Scientist: The target is a DUF2200 domain-containing protein from Staphylococcus: MAYHIYHVEVNEVYPYYMRKMNKVGSTYQDVNEIICWLTGYSQDMLESNLKNGTTFEMFFKQAPHLNPQRKKIKGIICGERIEEMEPSLMKEIRYLDKMIDERSRGRSMKQIFREG

The starting design is a 75-residue minibinder: MPEAARLLAAMTPEERAEARRVVAEALGTPDESALIALGAAVEGDLDVSPTQAFLYHMIVKEMARILERGRRRRQ

Backbone model:
């Protein structure tokens, strides 16, 4: 049997994003802003997908607008250098992991959103 | 998650090694060394990504399930 994060519901991982953010005194607001920036979901759409048990695969497939600035995200996460990864759903998930990690290390929201 | 921590604490080192080996085989891909390293990072309270922490906890739950099945067959 092969285990794939793609079939995991986003709401199952969401508490892990929250736990990581507790270190900077932030809550669900920063997590939600990062996810919405990355995917183009509104806050209401994100909350609906969390409530309805949307999987990572469907969540990213149905994303209204994957932010093209995400391609500026570079560096190591989960032992891999993101910019060296082939385009894939896994790479999209790693962008999210990297942004959460950057925030948990004290980087500002402006820095992680790659607006420059 | 308290469930994963409780399940892990109920295993002997030998049970953990056996269950980890079985899970690595069942997954068909994970390098057993990578699973051991991830476990050490999570158990040592090292900084891991949210998806790494989630994956490890799911693996611990599967390890516990495998061991429980084996215990029932022996009883």
């Amino acid at each position: 049997m092969a285990y794939h994060i793609y079939h995991v519901e986003v709401n199952e991982v969401y508490p892990y994003y929250m736990r990581k953010m507790n270190k900077v005194g932030s809550t669900y607001q920063d997590v939600n802003e990062i996810i919405c920036w990355l995917t183009g979901y509104s806050q209401d759409m994100l909350e609906s997908n969390l409530k309805n048990g949307t999987t990572f695969e469907m969540f990213f497939k149905q994303a209204p607008h994957l932010n093209p600035q995400r391609k500026k995200i570079k560096g190591i996460i989960c032992g891999e250098r993101i910019e060296e990864m082939e385009p894939s759903l896994m790479k999209e998930i790693r962008y999210l992991d990297k942004m959460i990690d950057e925030r948990s290390r004290g980087r500002s929201m402006k820095q992680i959103f790659r607006e420059g | 998650m308290p469930e994963a921590a409780r399940l892990l604490a109920a295993m002997t080192p030998e049970e953990r090694a056996e269950a980890r080996r079985v899970v690595a085989e069942a997954l068909g891909t994970p390098d057993e060394s990578a699973l051991i390293a991830l476990g050490a990072a999570v158990e040592g309270d090292l900084d891991v990504s949210p998806t790494q922490a989630f994956l490890y906890h799911m693996i611990v739950k599967e390890m516990a399930r495998i061991l429980e099945r084996g215990r029932r067959r022996r009883q």

Where do they meet?

Colleague: The site includes target helix residues E12, V13, Y16, Y17, R19, K20, K23 and D97, with loops around Y3 and at I77 and C78. The binder presents its fourth helix, including P50, T51, F54 and M58, and the loop before it. All structures and binding effects here are computed rather than measured, and may be mistaken.

Scientist: The first candidate combines G28Y, P50D and L55R. Binder G28 lies in a loop with no steady contact, P50 rests against target Y16, Y17 and K20, and L55 against target Y3. Do these mutations leave binding intact?

Colleague: No, they are predicted to impair it, and no reliable pose emerges. Putting charges where nonpolar side chains meet tyrosine rings may be costly, though no single mutation can be blamed.

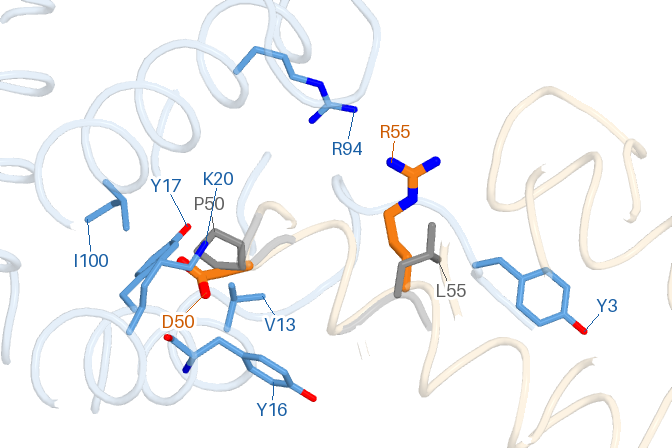
P50D and L55R near target Y3, Y16, Y17 and K20, with old side chains gray, new ones orange and target residues blue. Dashes in these pictures mark polar contacts in a single prediction; the text goes by what most predictions agree on, which may be fewer bonds.

Scientist: What would you anticipate from P50W with T51I? Binder P50 sits against those same target residues, and T51 hydrogen-bonds to target D97.

Colleague: A predicted decline, with the binder's placement uncertain. Tryptophan may be too bulky for the start of this helix, and isoleucine has no hydroxyl to offer the aspartate.

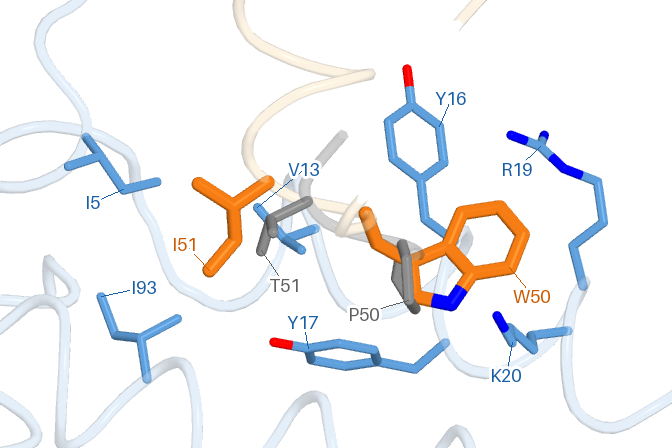
P50W and T51I near target V13, Y16, Y17 and K20.

Scientist: Tell me whether T51I with F54H binds better or worse than the parent sequence, our best so far. Binder T51 bonds to target D97, while F54 covers target V8, E12, V13 and Y16.

Colleague: Neither; predicted binding is about equal, so the starting design stays. The pose shifts, and the isoleucine meets target I5, V13, F56 and I93. The histidine loses target V8, and binder S49 leaves target I77. New hydrophobic packing may offset the lost contacts.

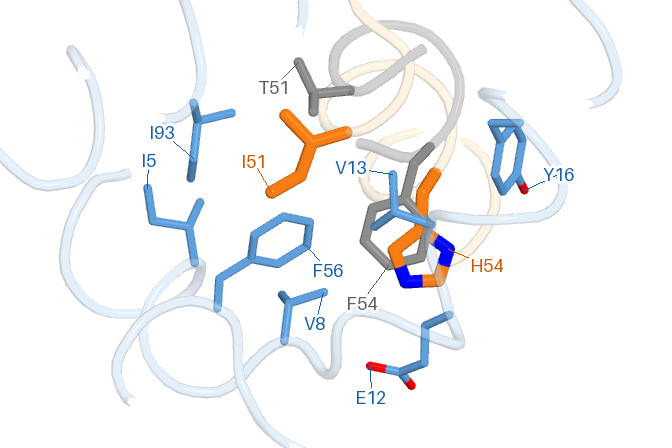
T51I and F54H among target I5, V13, Y16, F56 and I93.

Scientist: Binder A53, on the fourth helix, touches target Y16. Is A53Q a gain-of-affinity mutation?

Colleague: Yes, predicted affinity improves greatly, and this becomes the parent sequence. Glutamine keeps the contact with target Y16 and hydrogen-bonds to target R19. The gain probably comes from an amide reaching a partner that alanine cannot.

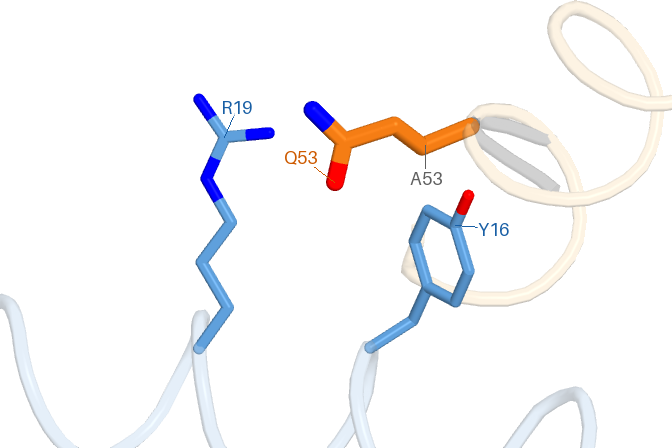
A53Q beside target Y16 and R19.

Scientist: Suppose we introduce D45S, where the binder's loop aspartate forms a salt bridge with target R19. What happens to binding?

Colleague: It is predicted to decrease. Serine makes no lasting contact, which suggests that a negative charge is useful beside this positive stretch of the target.

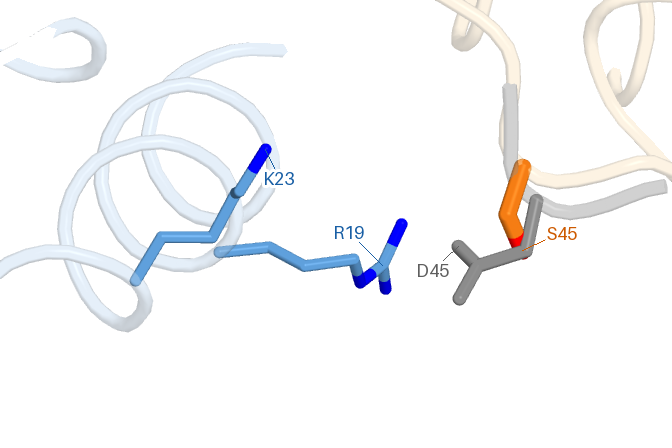
D45S near target R19 and K23.

Scientist: Do V23Q, Q53A and M58N together leave binding intact? Binder V23, on the second helix, has no steady contact, Q53 engages target Y16 and R19, and M58 leans on target Y3.

Colleague: No, modelled binding suffers. Binder Q23 stays out of contact, alanine gives up the bond to target R19, and asparagine only grazes target A2 and Y3. Either interface loss could contribute.

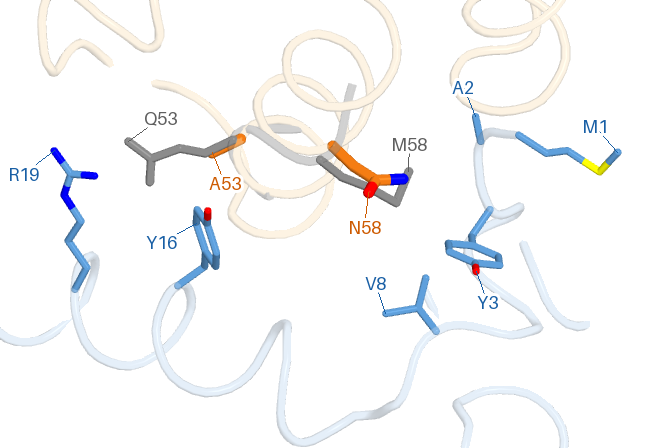
Q53A and M58N near target A2, Y3, Y16 and R19.

Scientist: What would you expect from E25W, Q53W and F54V? Binder E25, on the second helix, lies against target Y3 and H4 and bonds to the Y3 backbone. Binder Q53 bonds to target R19, and F54 spans target I5, V8, E12, V13 and Y16.

Colleague: A large predicted decline. Binder W25 merely brushes target H4, W53 keeps only target Y16, and V54 reaches just target V13 and Y16. Binder H57 also loses its hold on target Y16. Lost hydrogen bonds and a less well filled hydrophobic patch probably add up.

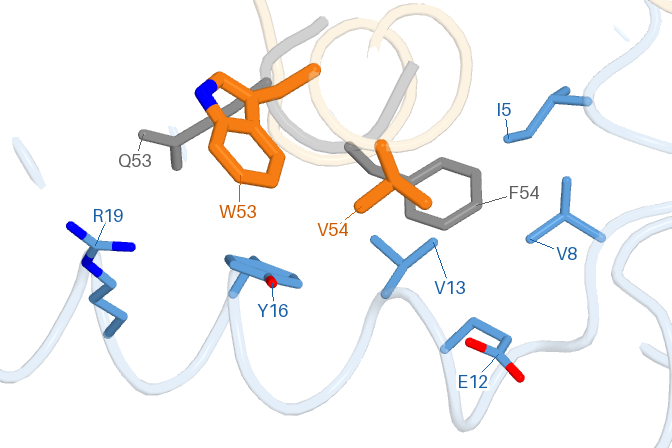
F54V and Q53W near target V8, V13, Y16 and R19.

Scientist: Is V23Q with K61R better or worse than the parent sequence? Neither binder V23 nor K61, on the fourth helix, touches the target steadily.

Colleague: Better, by prediction, and both mutations carry forward. Binder Q23 still makes no steady contact, and R61 just skims target E12. Charge attraction might help, but these contacts do not really explain the gain.

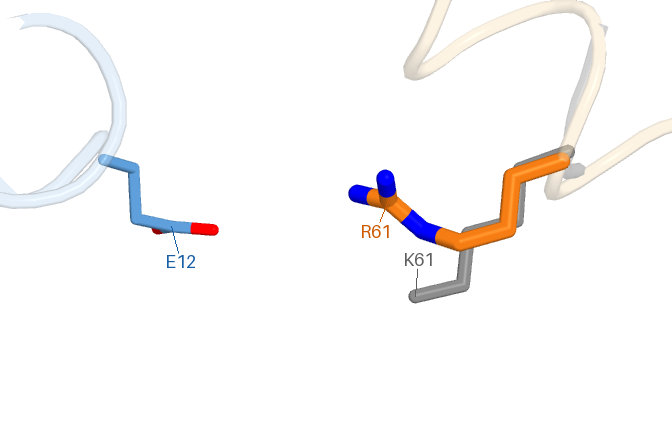
K61R near target E12.

Scientist: Do A26L, H57M and E62M together raise affinity? Binder A26 touches target Y3, while H57 and E62 pack against and hydrogen-bond to target Y16 and Y3, respectively.

Colleague: No, predicted affinity falls sharply. Binder L26 meets target H4 instead, M57 hardly reaches target Y16, and M62 loses contact. Binder V22 and E25 also let go of target Y3, so a looser grip on both tyrosines is the likely cause.

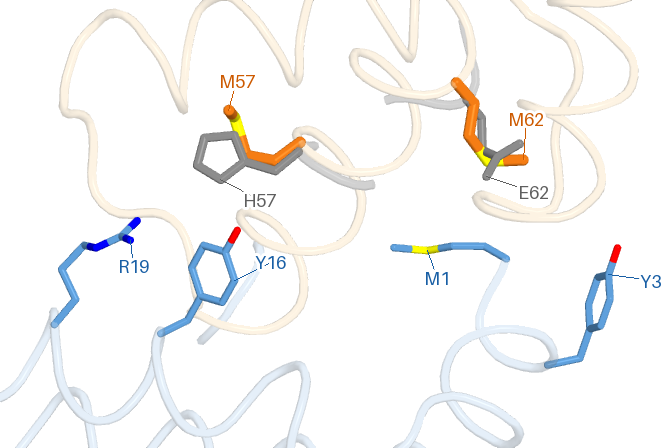
H57M and E62M near target Y3 and Y16.

Scientist: Say we introduce E25F and E62D. Both binder glutamates pack against target Y3 and hydrogen-bond to it, E25 to its backbone. What happens?

Colleague: Predicted binding decreases steeply. Phenylalanine touches only target H4, and aspartate, perhaps too short, makes no steady contact. Binder V22, A26 and M58 all lose target Y3, suggesting that the cradle around that ring comes apart.

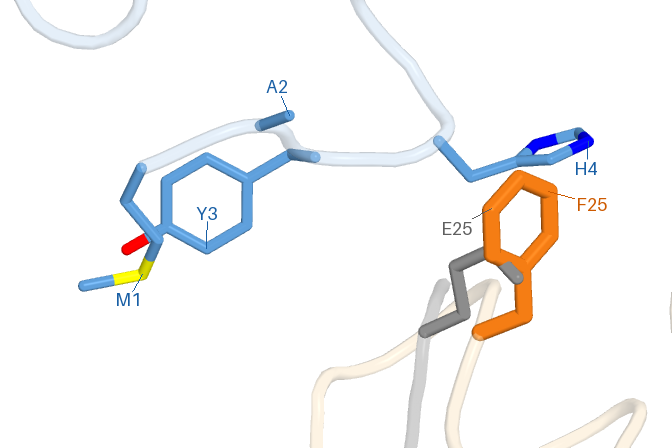
E25F near target A2, Y3 and H4.

Scientist: Does E25Y alone leave binding intact? It replaces the glutamate that meets target Y3 and H4 and bonds to the backbone there.

Colleague: No, it impairs predicted binding. Tyrosine still lies against both residues, and binder T51 gains target I5, but the backbone hydrogen bond disappears. An aromatic ring apparently cannot replace a carboxylate, which is a good acceptor for an exposed backbone NH.

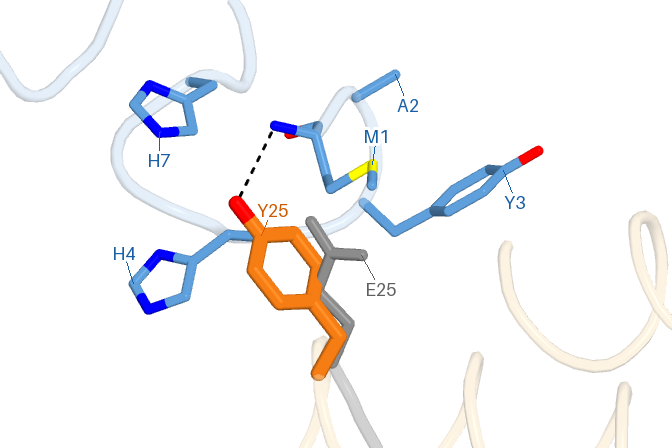
E25Y near target A2, Y3 and H4.

Scientist: What outcome would you anticipate for E62F, given that binder E62 both touches and hydrogen-bonds to target Y3?

Colleague: Essentially no predicted change, so the parent sequence keeps glutamate. Phenylalanine loses the bond but stays against target Y3. Contact with the ring may be what matters here, and the methionine and aspartate candidates both lack it.

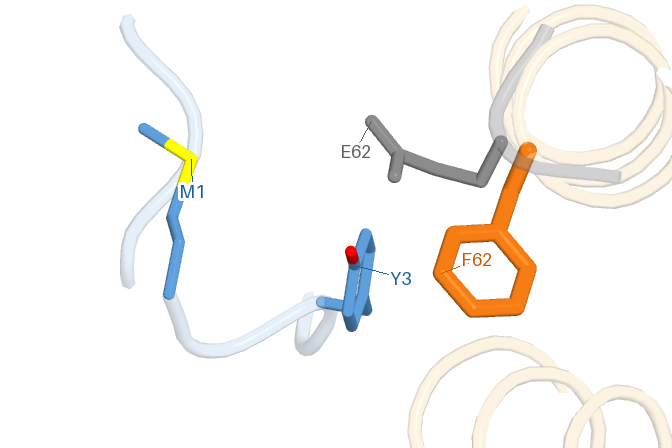
E62F near target M1 and Y3.

Scientist: Tell me whether S49P, P50A and Q53A leave binding better or worse. In this parent sequence, binder loop residue S49 touches target I77 and D97, P50 touches target Y16, Y17 and K20, and Q53 touches only target Y16.

Colleague: Better in the prediction, and all three carry forward. Binder P49 nestles against target I77 and C78, and A50 keeps both tyrosines. The backbones of binder A50 and T51 now hydrogen-bond to target D97, and T51 gains target I5. Proline lacks a backbone NH, so replacing it at position 50 plausibly lets the target aspartate cap the helix. Binder A53 keeps target Y16, and may cost little because the glutamine's bond to target R19 is already absent. The individual effects are not separated.

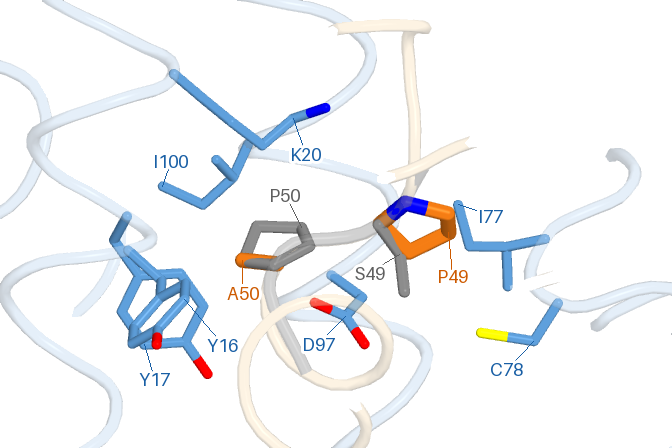
P50A and S49P near target Y16, Y17, I77, C78 and D97.

Scientist: Is P49L with F54K a gain in affinity? Binder P49 meets target I77 and C78, and F54 covers target V8, E12, V13 and Y16.

Colleague: No, computed affinity drops greatly, and there is no dependable pose. Lysine may sit poorly on a largely hydrophobic patch despite target E12, and leucine may loosen a loop that proline stiffens.

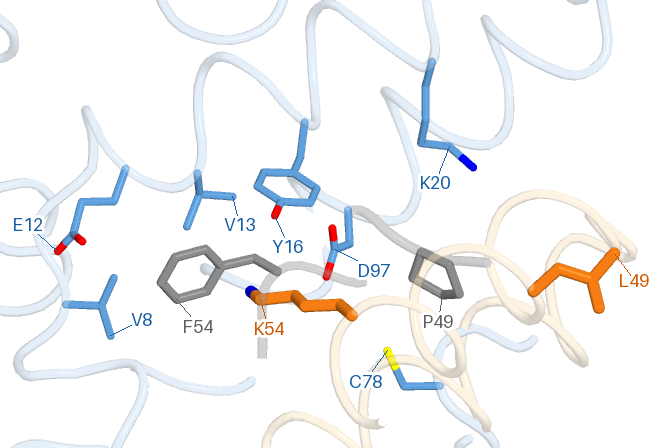
F54K and P49L, laid onto the earlier design's pose, near target V8, E12, V13, Y16 and C78.

Scientist: What happens with P49D and T51H? Binder P49 rests on target I77 and C78, while T51 touches target I5 and bonds to target D97 through both side chain and backbone.

Colleague: Binding is expected to decrease markedly. Aspartate keeps target C78 but brings its negative charge close to target D97. Histidine contacts target I5, V13 and Y17 and still bonds to D97, though the backbone bond goes. Binder E25 also loses its bonds to the target backbone. Repulsion and a disturbed helix cap could both contribute.

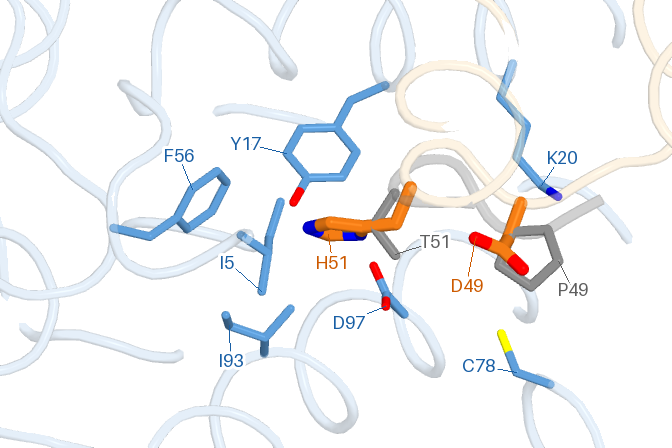
T51H and P49D near target I5, Y17, C78 and D97.

Scientist: Does A53V, at the alanine touching target Y16, leave binding intact?

Colleague: Yes, predicted binding is essentially untouched, and the parent sequence stays. Valine meets the same tyrosine, and binder T51 picks up target Y17. A little more nonpolar bulk seems tolerated without being useful.

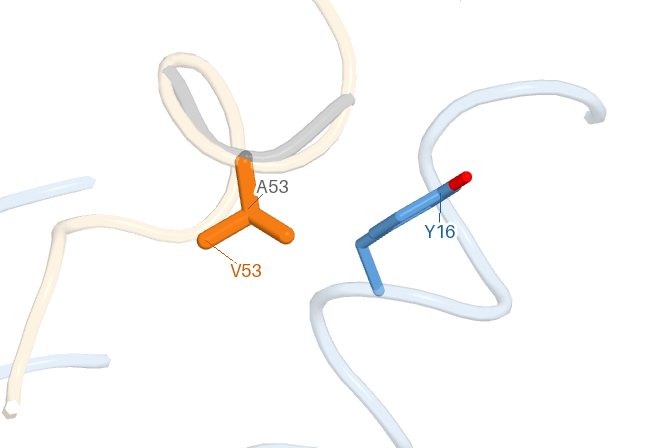
A53V beside target Y16.

Scientist: What would you anticipate from M58N alone, replacing the methionine against target Y3?

Colleague: A large decline in modelled binding. Asparagine leaves target Y3 and only grazes target E12, while binder E25 loses its bonds to the backbone of target A2 and Y3. New contacts, including binder I59 with target Y3 and binder D47 with target K23, do not compensate. The long nonpolar methionine probably helps seat the target's N-terminus.

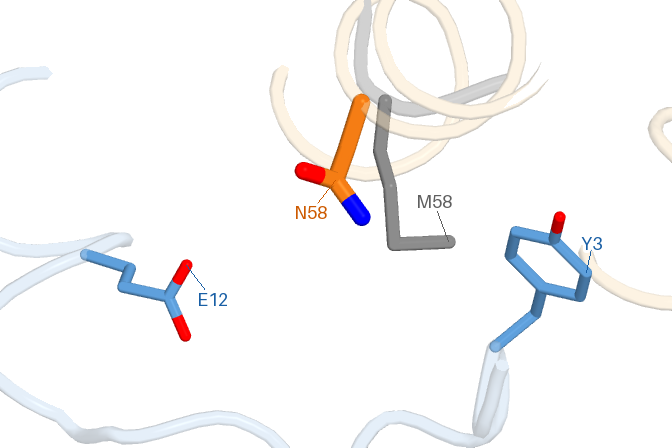
M58N near target Y3 and E12.

Scientist: Is a candidate with A26M, D45E and A53F better or worse? Binder A26 touches target Y3, D45 now pairs with target K23, and A53 touches target Y16.

Colleague: Worse, as predicted. Methionine meets target H4 instead, glutamate loses the salt bridge, and phenylalanine lies against target Y16 and R19. Binder V22 and E25 also shed contacts with the target's N-terminus. Crowding there or the missing salt bridge may outweigh the added packing.

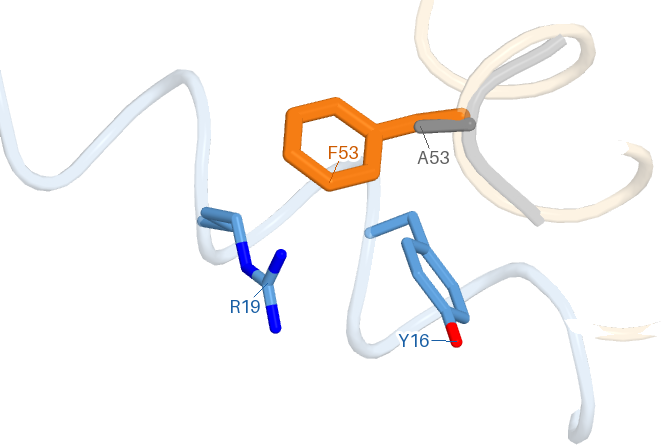
A53F beside target Y16 and R19.

Scientist: Do A34K, A40V and A53V increase affinity? Binder A34 and A40, on the third helix, have no steady target contact, and A53 meets target Y16.

Colleague: No, predicted affinity is about the same, and none is kept. The third-helix residues remain out of contact and valine again touches target Y16, so the interface presumably changes little.

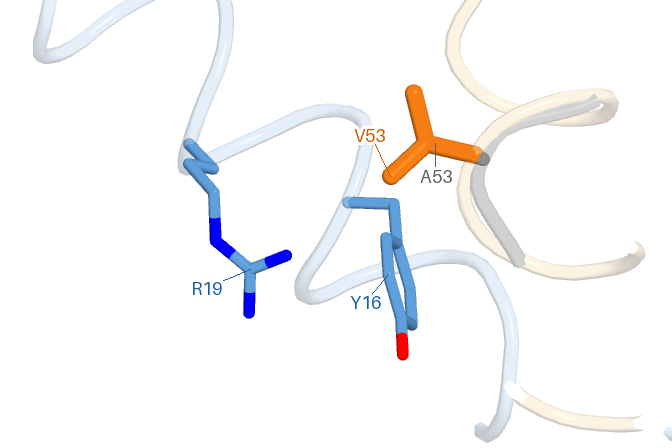
A53V near target Y16 and R19.

Scientist: Which design comes out best overall?

Colleague: The one carrying V23Q, S49P, P50A and K61R, with position 53 back at alanine. It is predicted to bind far better than the start, with a confidently modelled interface: MPEAARLLAAMTPEERAEARRVQAEALGTPDESALIALGAAVEGDLDVPATQAFLYHMIVREMARILERGRRRRQ

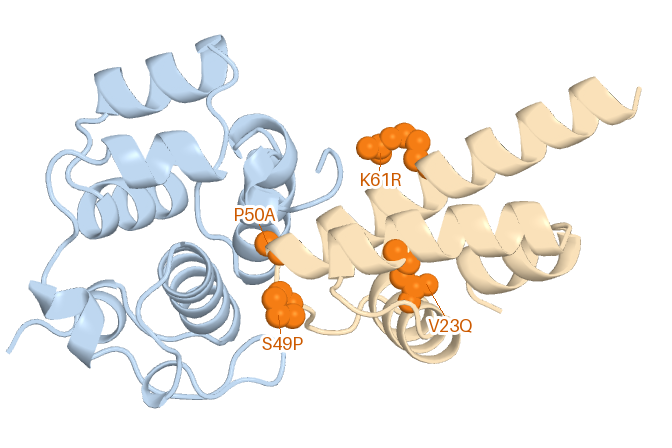
The final complex, with the target pale blue, the binder pale orange and side chains that differ from the start as orange spheres.

Scientist: So what does this target want from a binder?

Colleague: The predictions favor a helix whose first turn offers backbone NH groups to target D97, here through binder A50 and T51, preceded by P49 against target I77 and C78. Along that helix, they favor a ring at binder 54 over target V13 and Y16, with binder H57 bonding to that tyrosine. Binder 53 can be small, although glutamine helps when it reaches target R19.

They also favor enclosing target Y3 with binder V22, a small A26, a long nonpolar M58, and glutamate or phenylalanine at 62, while binder E25 holds the target backbone. In the loop, binder D45 and D47 supply negative charges for target K23, K20 and R105.

The clearest things to avoid in the binder are an aromatic at 25, asparagine at 58 and removing the charge at 45. Combined mutations argue less directly against bulk at 26, bulk or charge at 50, an acid at 49, and lysine or valine at 54.